# Mutational series of a minibinder against an ECF sigma subunit

Target, an ECF-family RNA polymerase sigma subunit from Geodermatophilaceae: MAMQGEAAPAPEHPPPSSASLVEEAYRTTGSAVLGYALRRTATREDALDVVAETFATAWRRRDDVPVDADQIRPWLFGIARRCLANTARGHRRAARLGERLADAFGETGACIPDHAGSPDEDGRLHEALELLTPDDRELVTLVAWESLTPAEAAQVLGIPAGTARVRLHRARTRLRAALSVPDRDQEALRDDV

Starting binder, 63 residues: MLKIKNHFDLENGPSKVEVTRTEDGKKTTEIFDFSKYGLSLEERMEIVRAFDRIQLKEFLKQE

Backbone model:
């Protein structure tokens, strides 16, 4: 266990170049971006395209890379979110996106089994999440699944942190209410845009 | 307190889940490494989704 005792402060001698910041961001956060994309795309190929475009964009904008390491992840997720939206628009221009999504859901049985998987609530939780608006669902999943703070998730969505906290509170309340209501009534609780 | 972290490998996708429990100030961490079982991507994503549901339940407990 040798160690360099604290002979000198952790050297921050030269500040990292913008290029090396992007390379480090890829090494430390690329897997998280892949996880984000895999949860939100239909195929591995689409998820990998989102990852590739995210880091191509980060490279083009490397002079904007946050110096604070704690800001890298929400900054990258902001880029990834935009790349994901652009991919959906491209497919819509091909006039096939809606049909492809419906086919994928229908063929895979996208409404996977139900509540049958006990614990009893798991299917209901997923369905309740689908009742939120897309932006509120994104906010919830950024916090719950991607482990962002509300302030970081706010940064991803481009909204004020206080707004994110209010919306998270309301989303939590709506999800609890949906779980207290029989399954046939869950669509009545859905929050449309 | 229960914390779940899903891990992803850029080459292979979902690879393991890390579960940390905190009770009375003590933390224990368990790792379920499923990269070695020959699972398809779809099967690995089902594991991720199961743990994502647990994380959502933990989110609902906050207030």
């Amino acid at each position: 266990m040798a160690m360099q005792g604290e002979a000198a402060p952790a050297p921050e001698h030269p500040p990292p170049s913008s290029a090396s910041l992007v390379e480090e961001a890829y090494r430390t956060t690329g897997s998280a971006v892949l996880g984000y994309a895999l949860r939100r795309t239909a195929t591995r190929e689409d998820a990998l395209d989102v990852v590739a475009e995210t880091f191509a964009t980060a490279w083009r904008r490397r002079d904007d890379v946050p110096v604070d390491a704690d800001q890298i992840r929400p900054w990258l997720f902001g880029i990834a979110r935009r790349c994901l939206a652009n991919t959906a628009r491209g497919h819509r221009r091909a006039a096939r996106l809606g049909e492809r999504l419906a086919d994928a859901f229908g063929e895979t049985g996208a409404c996977i089994p139900d509540h049958a998987g006990s614990p009893d609530e798991d299917g209901r939780l997923h369905e309740a999440l689908e009742l939120l608006t897309p932006d509120d669902r994104e906010l919830v999943t950024l916090v719950a699944w991607e482990s962002l703070t509300p302030a970081e998730a706010a940064q991803v969505l481009g909204i004020p942190a206080g707004t994110a906290r209010v919306r998270l509170h309301r989303a939590r309340t709506r999800l609890r209410a949906a779980l207290s209501v029989p399954d046939r009534d869950q669509e009545a609780l859905r929050d449309d845009v | 307190m229960l914390k779940i972290k899903n891990h992803f490998d850029l080459e292979n996708g979902p690879s393991k889940v890390e579960v940390t429990r905190t009770e009375d100030g003590k933390k224990t961490t368990e790792i379920f490494d499923f990269s070695k079982y020959g699972l398809s991507l779809e099967e690995r994503m089902e594991i991720v989704r199961a743990f994502d549901r647990i994380q959502l339940k933990e989110f609902l407990k906050q207030e």

The site is largely helical. On one side, binder F8, L10, L41 and M45 meet a target patch running from Y26 to R44. On the other, the end of the binder's helix lays L56, F59 and L60 against a hydrophobic surface that includes target L125, V140, V143, A144 and L175, bordered by R172 and R176. Between them, binder D52 meets target R39 and W145.

All structures here are predictions, and each effect on binding is computed from them rather than measured. Each design is made from, and compared with, the incumbent, meaning the best design so far. Mutated positions always belong to the binder.

## 1. Positions 59 and 60

Changing F to W at position 59 and L to I at position 60 is computed to be favorable. The larger W59 keeps the same target partners, V140, V143, A144, L168 and R172, and may fill their pocket more completely. I60 stays on target L175 and R176 while trading R172 for L179. The binder also shifts, so neither mutation can be credited alone. Both are carried forward.

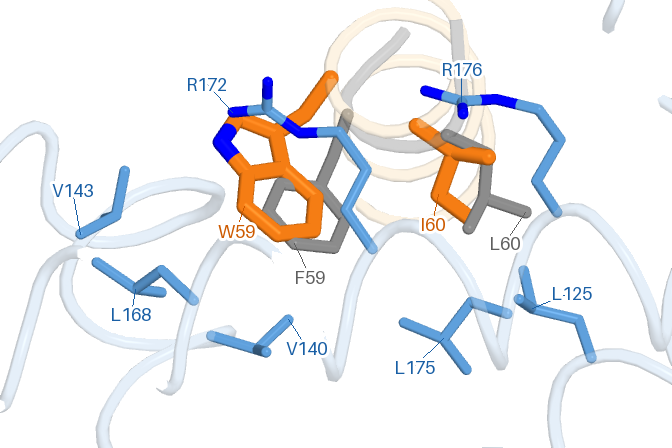
F to W at position 59 and L to I at position 60 near target V140, R172 and L175, with the old binder overlaid on the new pose (old side chains gray, new orange, target blue). In every panel, a dashed line is a polar contact in that particular model; the text follows the consensus of the predictions, so the two can differ.

## 2. Positions 52 and 60

The calculation strongly disfavors D to W at position 52 with I to Q at position 60. In the incumbent, D52 forms a salt bridge with target R39, and I60 lies against target L175 and L179. The new design cannot be placed reliably, so its contacts are unknown. Removing a charge pair and a hydrophobic anchor together is a plausible cause.

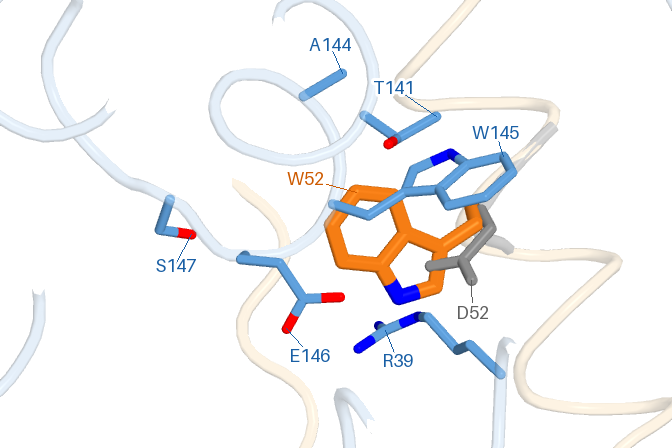
D to W at position 52, overlaid on the incumbent's pose, near target R39 and W145.

## 3. Positions 21, 56 and 60

With R to K at position 21, L to F at position 56 and I to L at position 60, computed binding goes down. Residue 21 has little target contact in either form. F56 reaches beyond target L125 and L129 to V140, L175 and L179, while L60 exchanges target L179 for R172. The binder shifts, and its K57 loses a salt bridge to target D122, which may offset the wider packing. The incumbent stays.

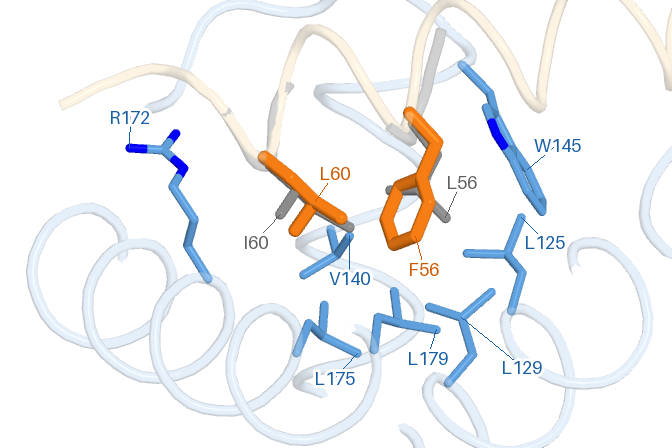
L to F at position 56 and I to L at position 60 among target L125, L129, L175 and L179.

## 4. Positions 10, 34 and 43

Combining L to V at position 10, F to Y at position 34 and E to V at position 43 leaves computed binding about level. L10 contacts target Y26, G30, S31 and L34, whereas the shorter valine reaches only S31. V43 gives up a salt bridge to target R100, and residue 34 makes no persistent contact either way. These losses appear tolerable, but the mutations are not retained.

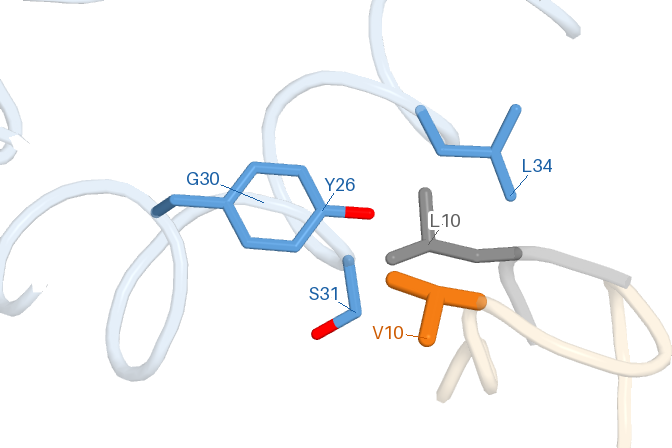
L to V at position 10 beside target Y26, G30, S31 and L34.

## 5. Positions 52 and 60

A design carrying D to S at position 52 and I to D at position 60 is predicted to bind far more weakly. No dependable complex emerges, so any explanation rests on the incumbent's contacts. Serine cannot form the salt bridge to target R39, and aspartate would bring a charge against target L175 and L179. Both mutations are dropped.

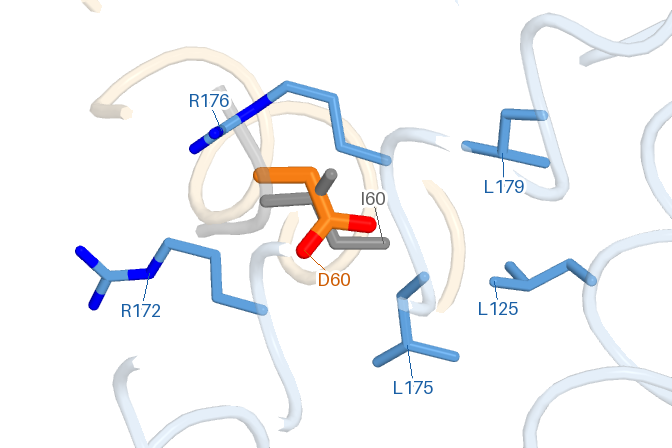
I to D at position 60, overlaid on the incumbent's pose, near target L175, R176 and L179.

## 6. Positions 10 and 32

Mutating L to S at position 10 and F to Y at position 32 is computed to be unfavorable. S10 makes a backbone hydrogen bond to target R44 but loses all of leucine's packing. Residue 32 only grazes the target near C111 in either form. Since valine is tolerated in design 4, position 10 may need some nonpolar surface. The incumbent is unchanged.

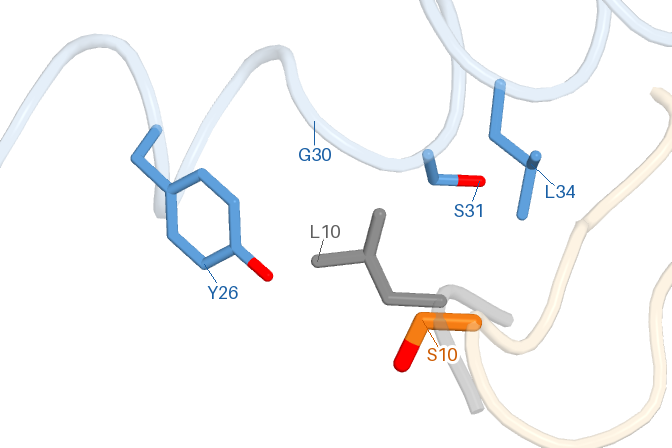
L to S at position 10 beside target Y26, G30, S31 and L34.

## 7. Positions 41, 43 and 47

Computed binding goes up with L to Y at position 41, E to Q at position 43 and I to M at position 47. Y41 keeps target R44 but loses L38, Q43 loses the salt bridge to target R100, and M47 keeps target F105 but loses L101. These local contacts do not explain the gain, although new hydrogen bonds elsewhere, from binder F8 to target S31 and binder K57 to target A116, may contribute. All three mutations enter the incumbent.

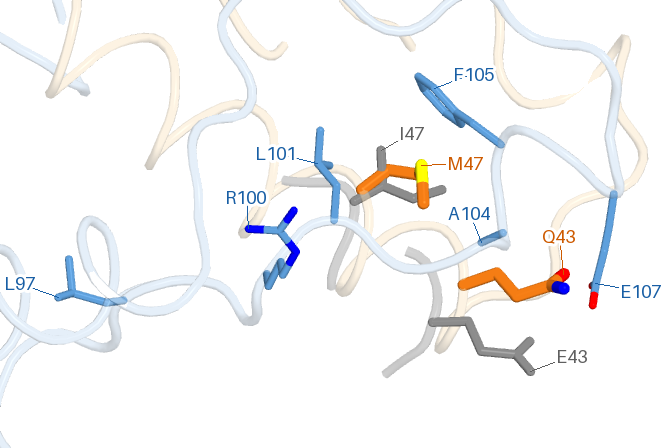
I to M at position 47 and E to Q at position 43 near target R100, L101 and F105.

## 8. Positions 58 and 59

The pair E to K at position 58 and W to V at position 59 is disfavored by the calculation. Valine retains packing with target A144 and a backbone hydrogen bond to R172, but no longer reaches V140, V143 or L168. Residue 58 loses only a glancing contact with target H115, so an underfilled pocket at 59 is the likelier cause. Neither mutation is kept.

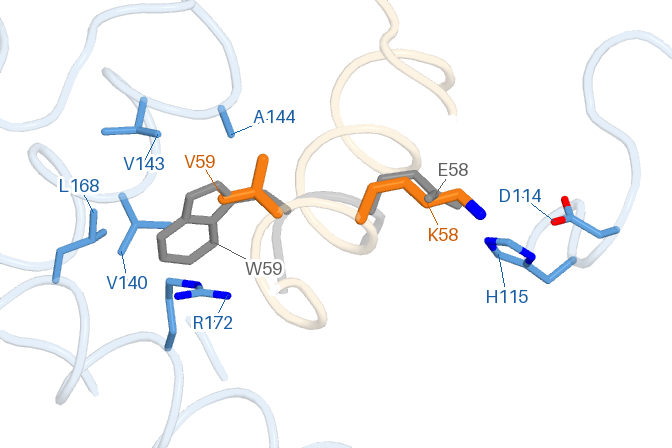
W to V at position 59 and E to K at position 58 with target H115, V140, V143 and A144.

## 9. Positions 8 and 32

With F to Y at position 8 and F to K at position 32, the design is predicted to bind more weakly. Y8 remains on target G35 and L38 but hydrogen-bonds to R39 instead of packing against it. Nearby, binder L10 loses target Y26 and G30. K32 keeps the contact with target C111. Disturbed packing around position 8 may be responsible, and the incumbent stands.

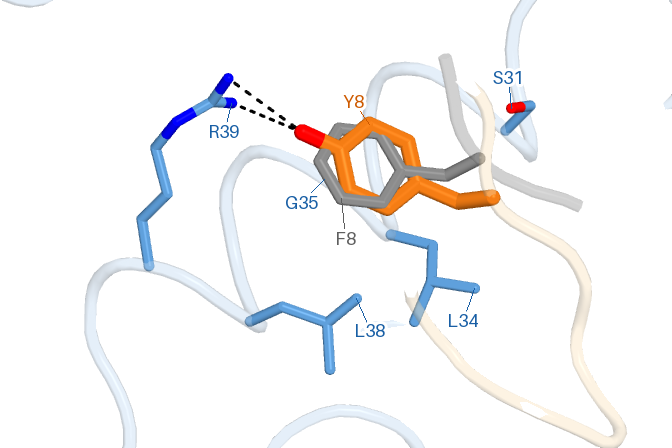
F to Y at position 8 beside target G35, L38 and R39.

## 10. Positions 41 and 63

The calculation favors Y to F at position 41 together with E to Q at position 63. Without the hydroxyl, the ring at 41 lies against target L38 as well as R44. Q63 makes a backbone hydrogen bond to target R172, where glutamate only brushes R172 and R176. Either change could account for the gain, and this design becomes the incumbent.

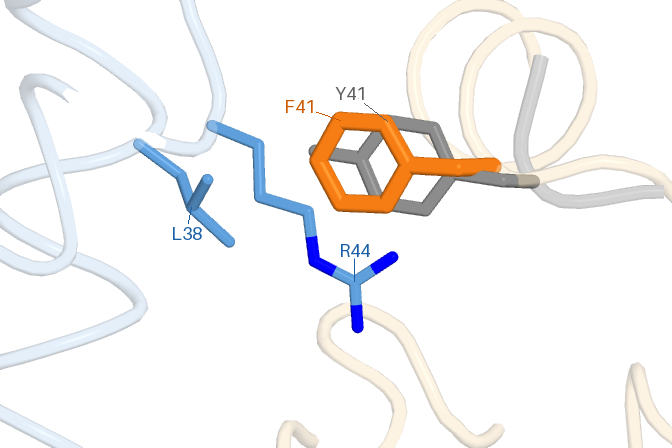
Y to F at position 41 beside target L38 and R44.

## 11. Positions 59, 60 and 63

Changing W to F at position 59, I to L at position 60 and Q to E at position 63 lowers computed binding. With these starting residues restored, position 59 loses target V140 and L168, position 60 loses target L179, and position 63 loses its hydrogen bond to target R172. This agrees with designs 1 and 10 and suggests that the incumbent's residues, which stay, fit this end of the site better.

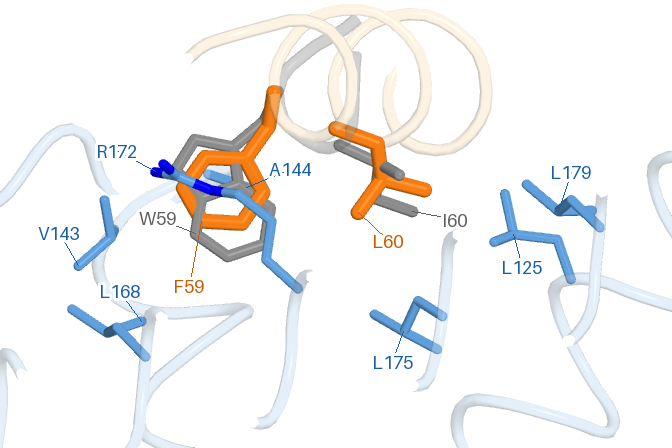
W to F at position 59 and I to L at position 60 near target V143, L168, L175 and L179.

## 12. Positions 13 and 52

Computed binding goes down sharply with G to Q at position 13 and D to Q at position 52. Residue 13 remains at the fringe, near target L34 and R44. Q52 still packs against and hydrogen-bonds to target R39 and W145, but a neutral amide cannot form the salt bridge. The lost charge is the likely cause, although replacing a glycine may also strain the binder. Both mutations are discarded.

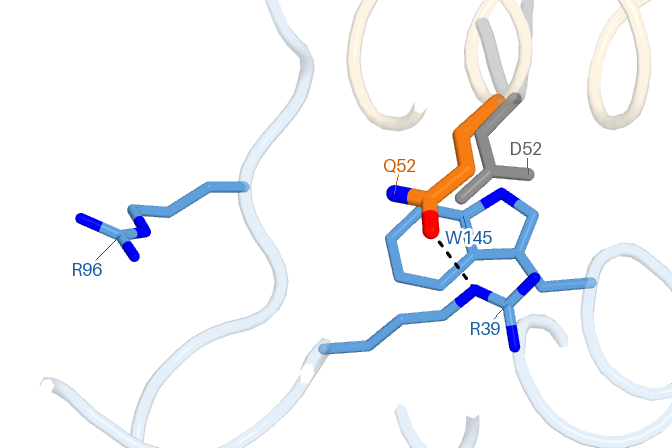
D to Q at position 52 with target R39, R96 and W145.

## 13. Positions 49 and 53

Mutating R to G at position 49 and R to M at position 53 is computed to be roughly neutral. Residue 49 has little contact before or after. R53 forms a salt bridge with target D122 and a hydrogen bond to the backbone of target E99, whereas M53 rests on target L97 and L125. Nonpolar packing may compensate for the lost polar contacts. The incumbent keeps both arginines.

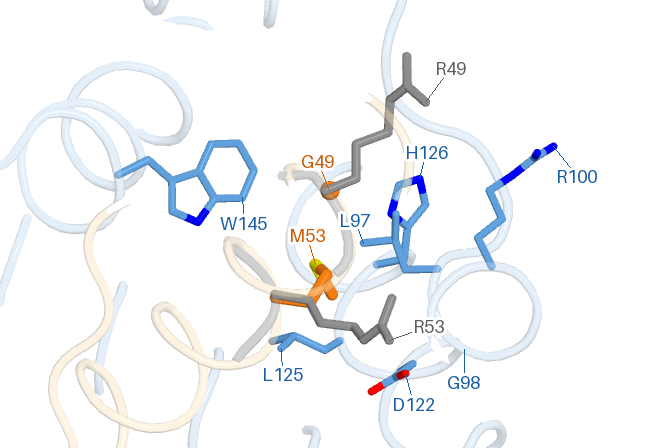
R to M at position 53 and R to G at position 49 near target L97, D122 and L125.

## 14. Positions 32 and 37

Predicted binding hardly moves with F to Y at position 32 and Y to F at position 37. Y32 preserves the ring's contact with target F105 and adds a hydrogen bond to the backbone of target C111. Residue 37 goes from skimming target F105 to resting on T108. The added contacts bring no evident benefit, and neither mutation is adopted.

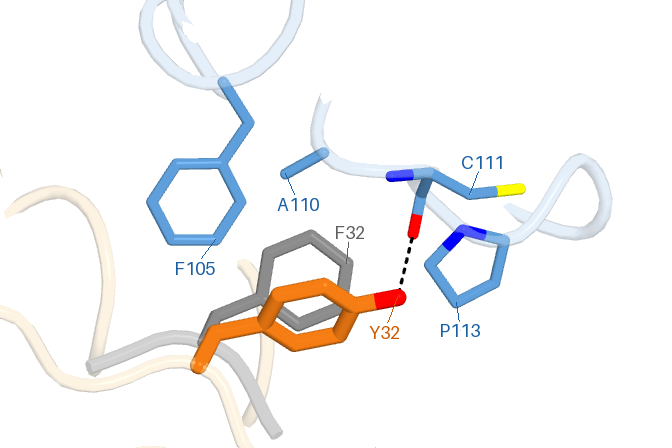
F to Y at position 32 beside target F105, C111 and P113.

## 15. Positions 6 and 63

Introducing N to D at position 6 and Q to D at position 63 is computed to be unfavorable. D6 turns a marginal contact with target R39 into a salt bridge, while D63 loses the backbone hydrogen bond to target R172. Like glutamate in design 11, aspartate at 63 scarcely engages the nearby arginines, and that loss may outweigh the new charge pair. The incumbent remains.

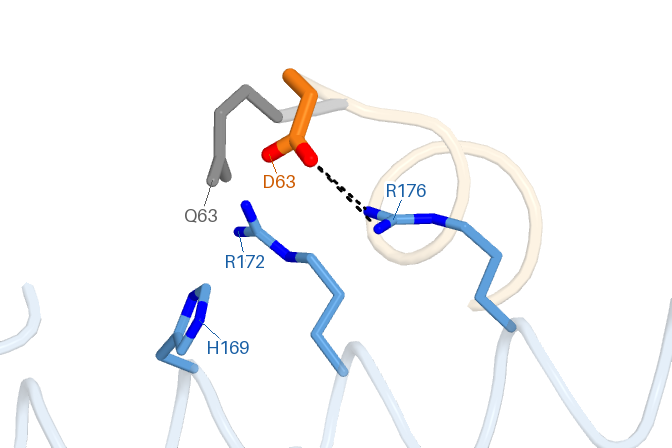
Q to D at position 63 near target H169, R172 and R176.

## 16. Positions 2, 21 and 52

The combination of L to V at position 2, R to K at position 21 and D to L at position 52 is heavily disfavored by the calculation. Residue 2 stays off the interface, and K21 gains a salt bridge to target D114. L52 preserves packing with target R39 and W145 but loses the charge pair. As in design 12, packing seems unable to replace the carboxylate. Nothing is carried forward.

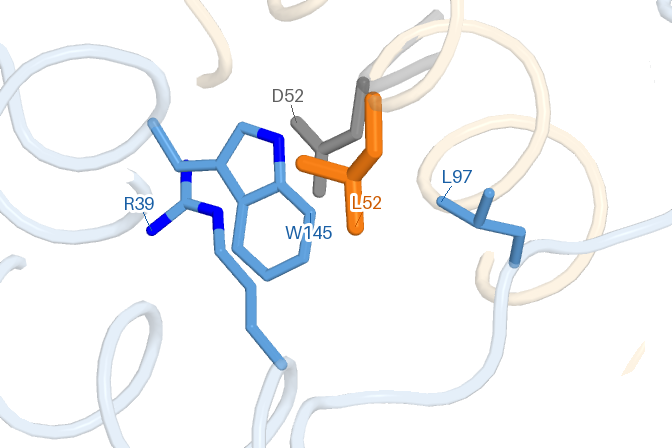
D to L at position 52 with target R39, L97 and W145.

## 17. Positions 8 and 21

Weaker binding is predicted for F to Y at position 8 with R to P at position 21. Y8 again replaces packing against target R39 with a hydrogen bond. Residue 21 has no lasting target contact in either form, but proline could disrupt its strand. The parallel with design 9 suggests a cost for tyrosine without isolating it, and the incumbent holds.

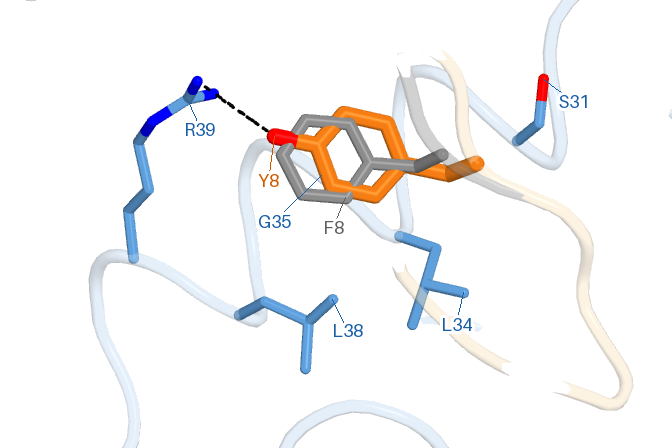
F to Y at position 8 near target S31, G35, L38 and R39.

## 18. Positions 53 and 56

With R to W at position 53 and L to F at position 56, computed binding is essentially unchanged. W53 replaces the salt bridge to target D122 with a hydrogen bond and spreads over target L125, H126 and L129. F56 adds target V140 and L175 to leucine's contacts. The extra packing may merely balance the loss of arginine's polar interactions, and the incumbent is retained.

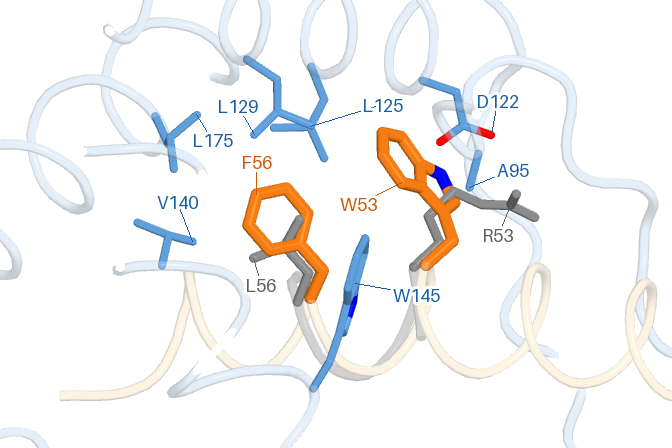
R to W at position 53 and L to F at position 56 among target D122, L125, L129 and V140.

## The resulting binder and the target's preferences

The best overall is design 10: MLKIKNHFDLENGPSKVEVTRTEDGKKTTEIFDFSKYGLSFEQRMEMVRAFDRIQLKEWIKQQ

It differs from the start by F41, Q43, M47, W59, I60 and Q63. It is predicted to bind far more tightly, and its interface is modelled with confidence.

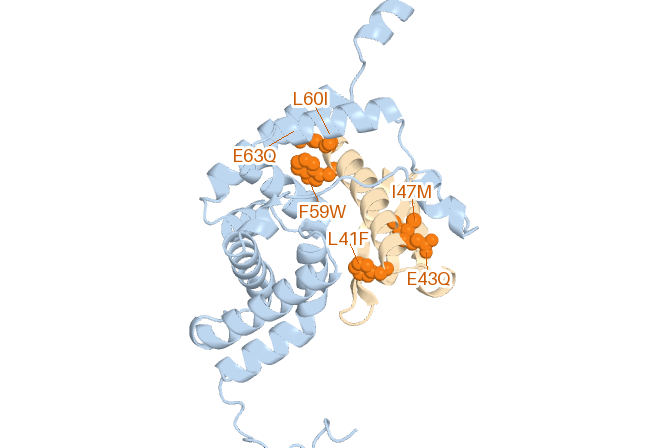
The whole final complex, with the target pale blue, the binder pale orange and side chains that differ from the start as orange spheres.

The predictions most strongly favor aspartate at binder position 52, paired with target R39 beside W145. Every design that replaces it fares much worse, although each also carries other mutations.

At the end of the helix, they favor a large aromatic, W59, in the pocket of target V140, V143, A144 and L168, together with a branched hydrophobe, I60, against target L175 and L179. Leucine suffices at 56, and designs with neutral glutamine at 63 are preferred to those with an acid. Across the site, the favored binder places nonpolar F8, L10 and F41 on the patch around target L34 and L38, and M47 against target L101 and F105. Position 53 accepts either arginine or a sizable hydrophobe, and position 43 needs no salt bridge.

The calculations argue against removing the charge at 52, shrinking 59, placing polar residues at 10 or 60, or adding a hydroxyl at 8, though all of these readings come from combined mutations. Extra contacts alone do not reliably raise predicted binding.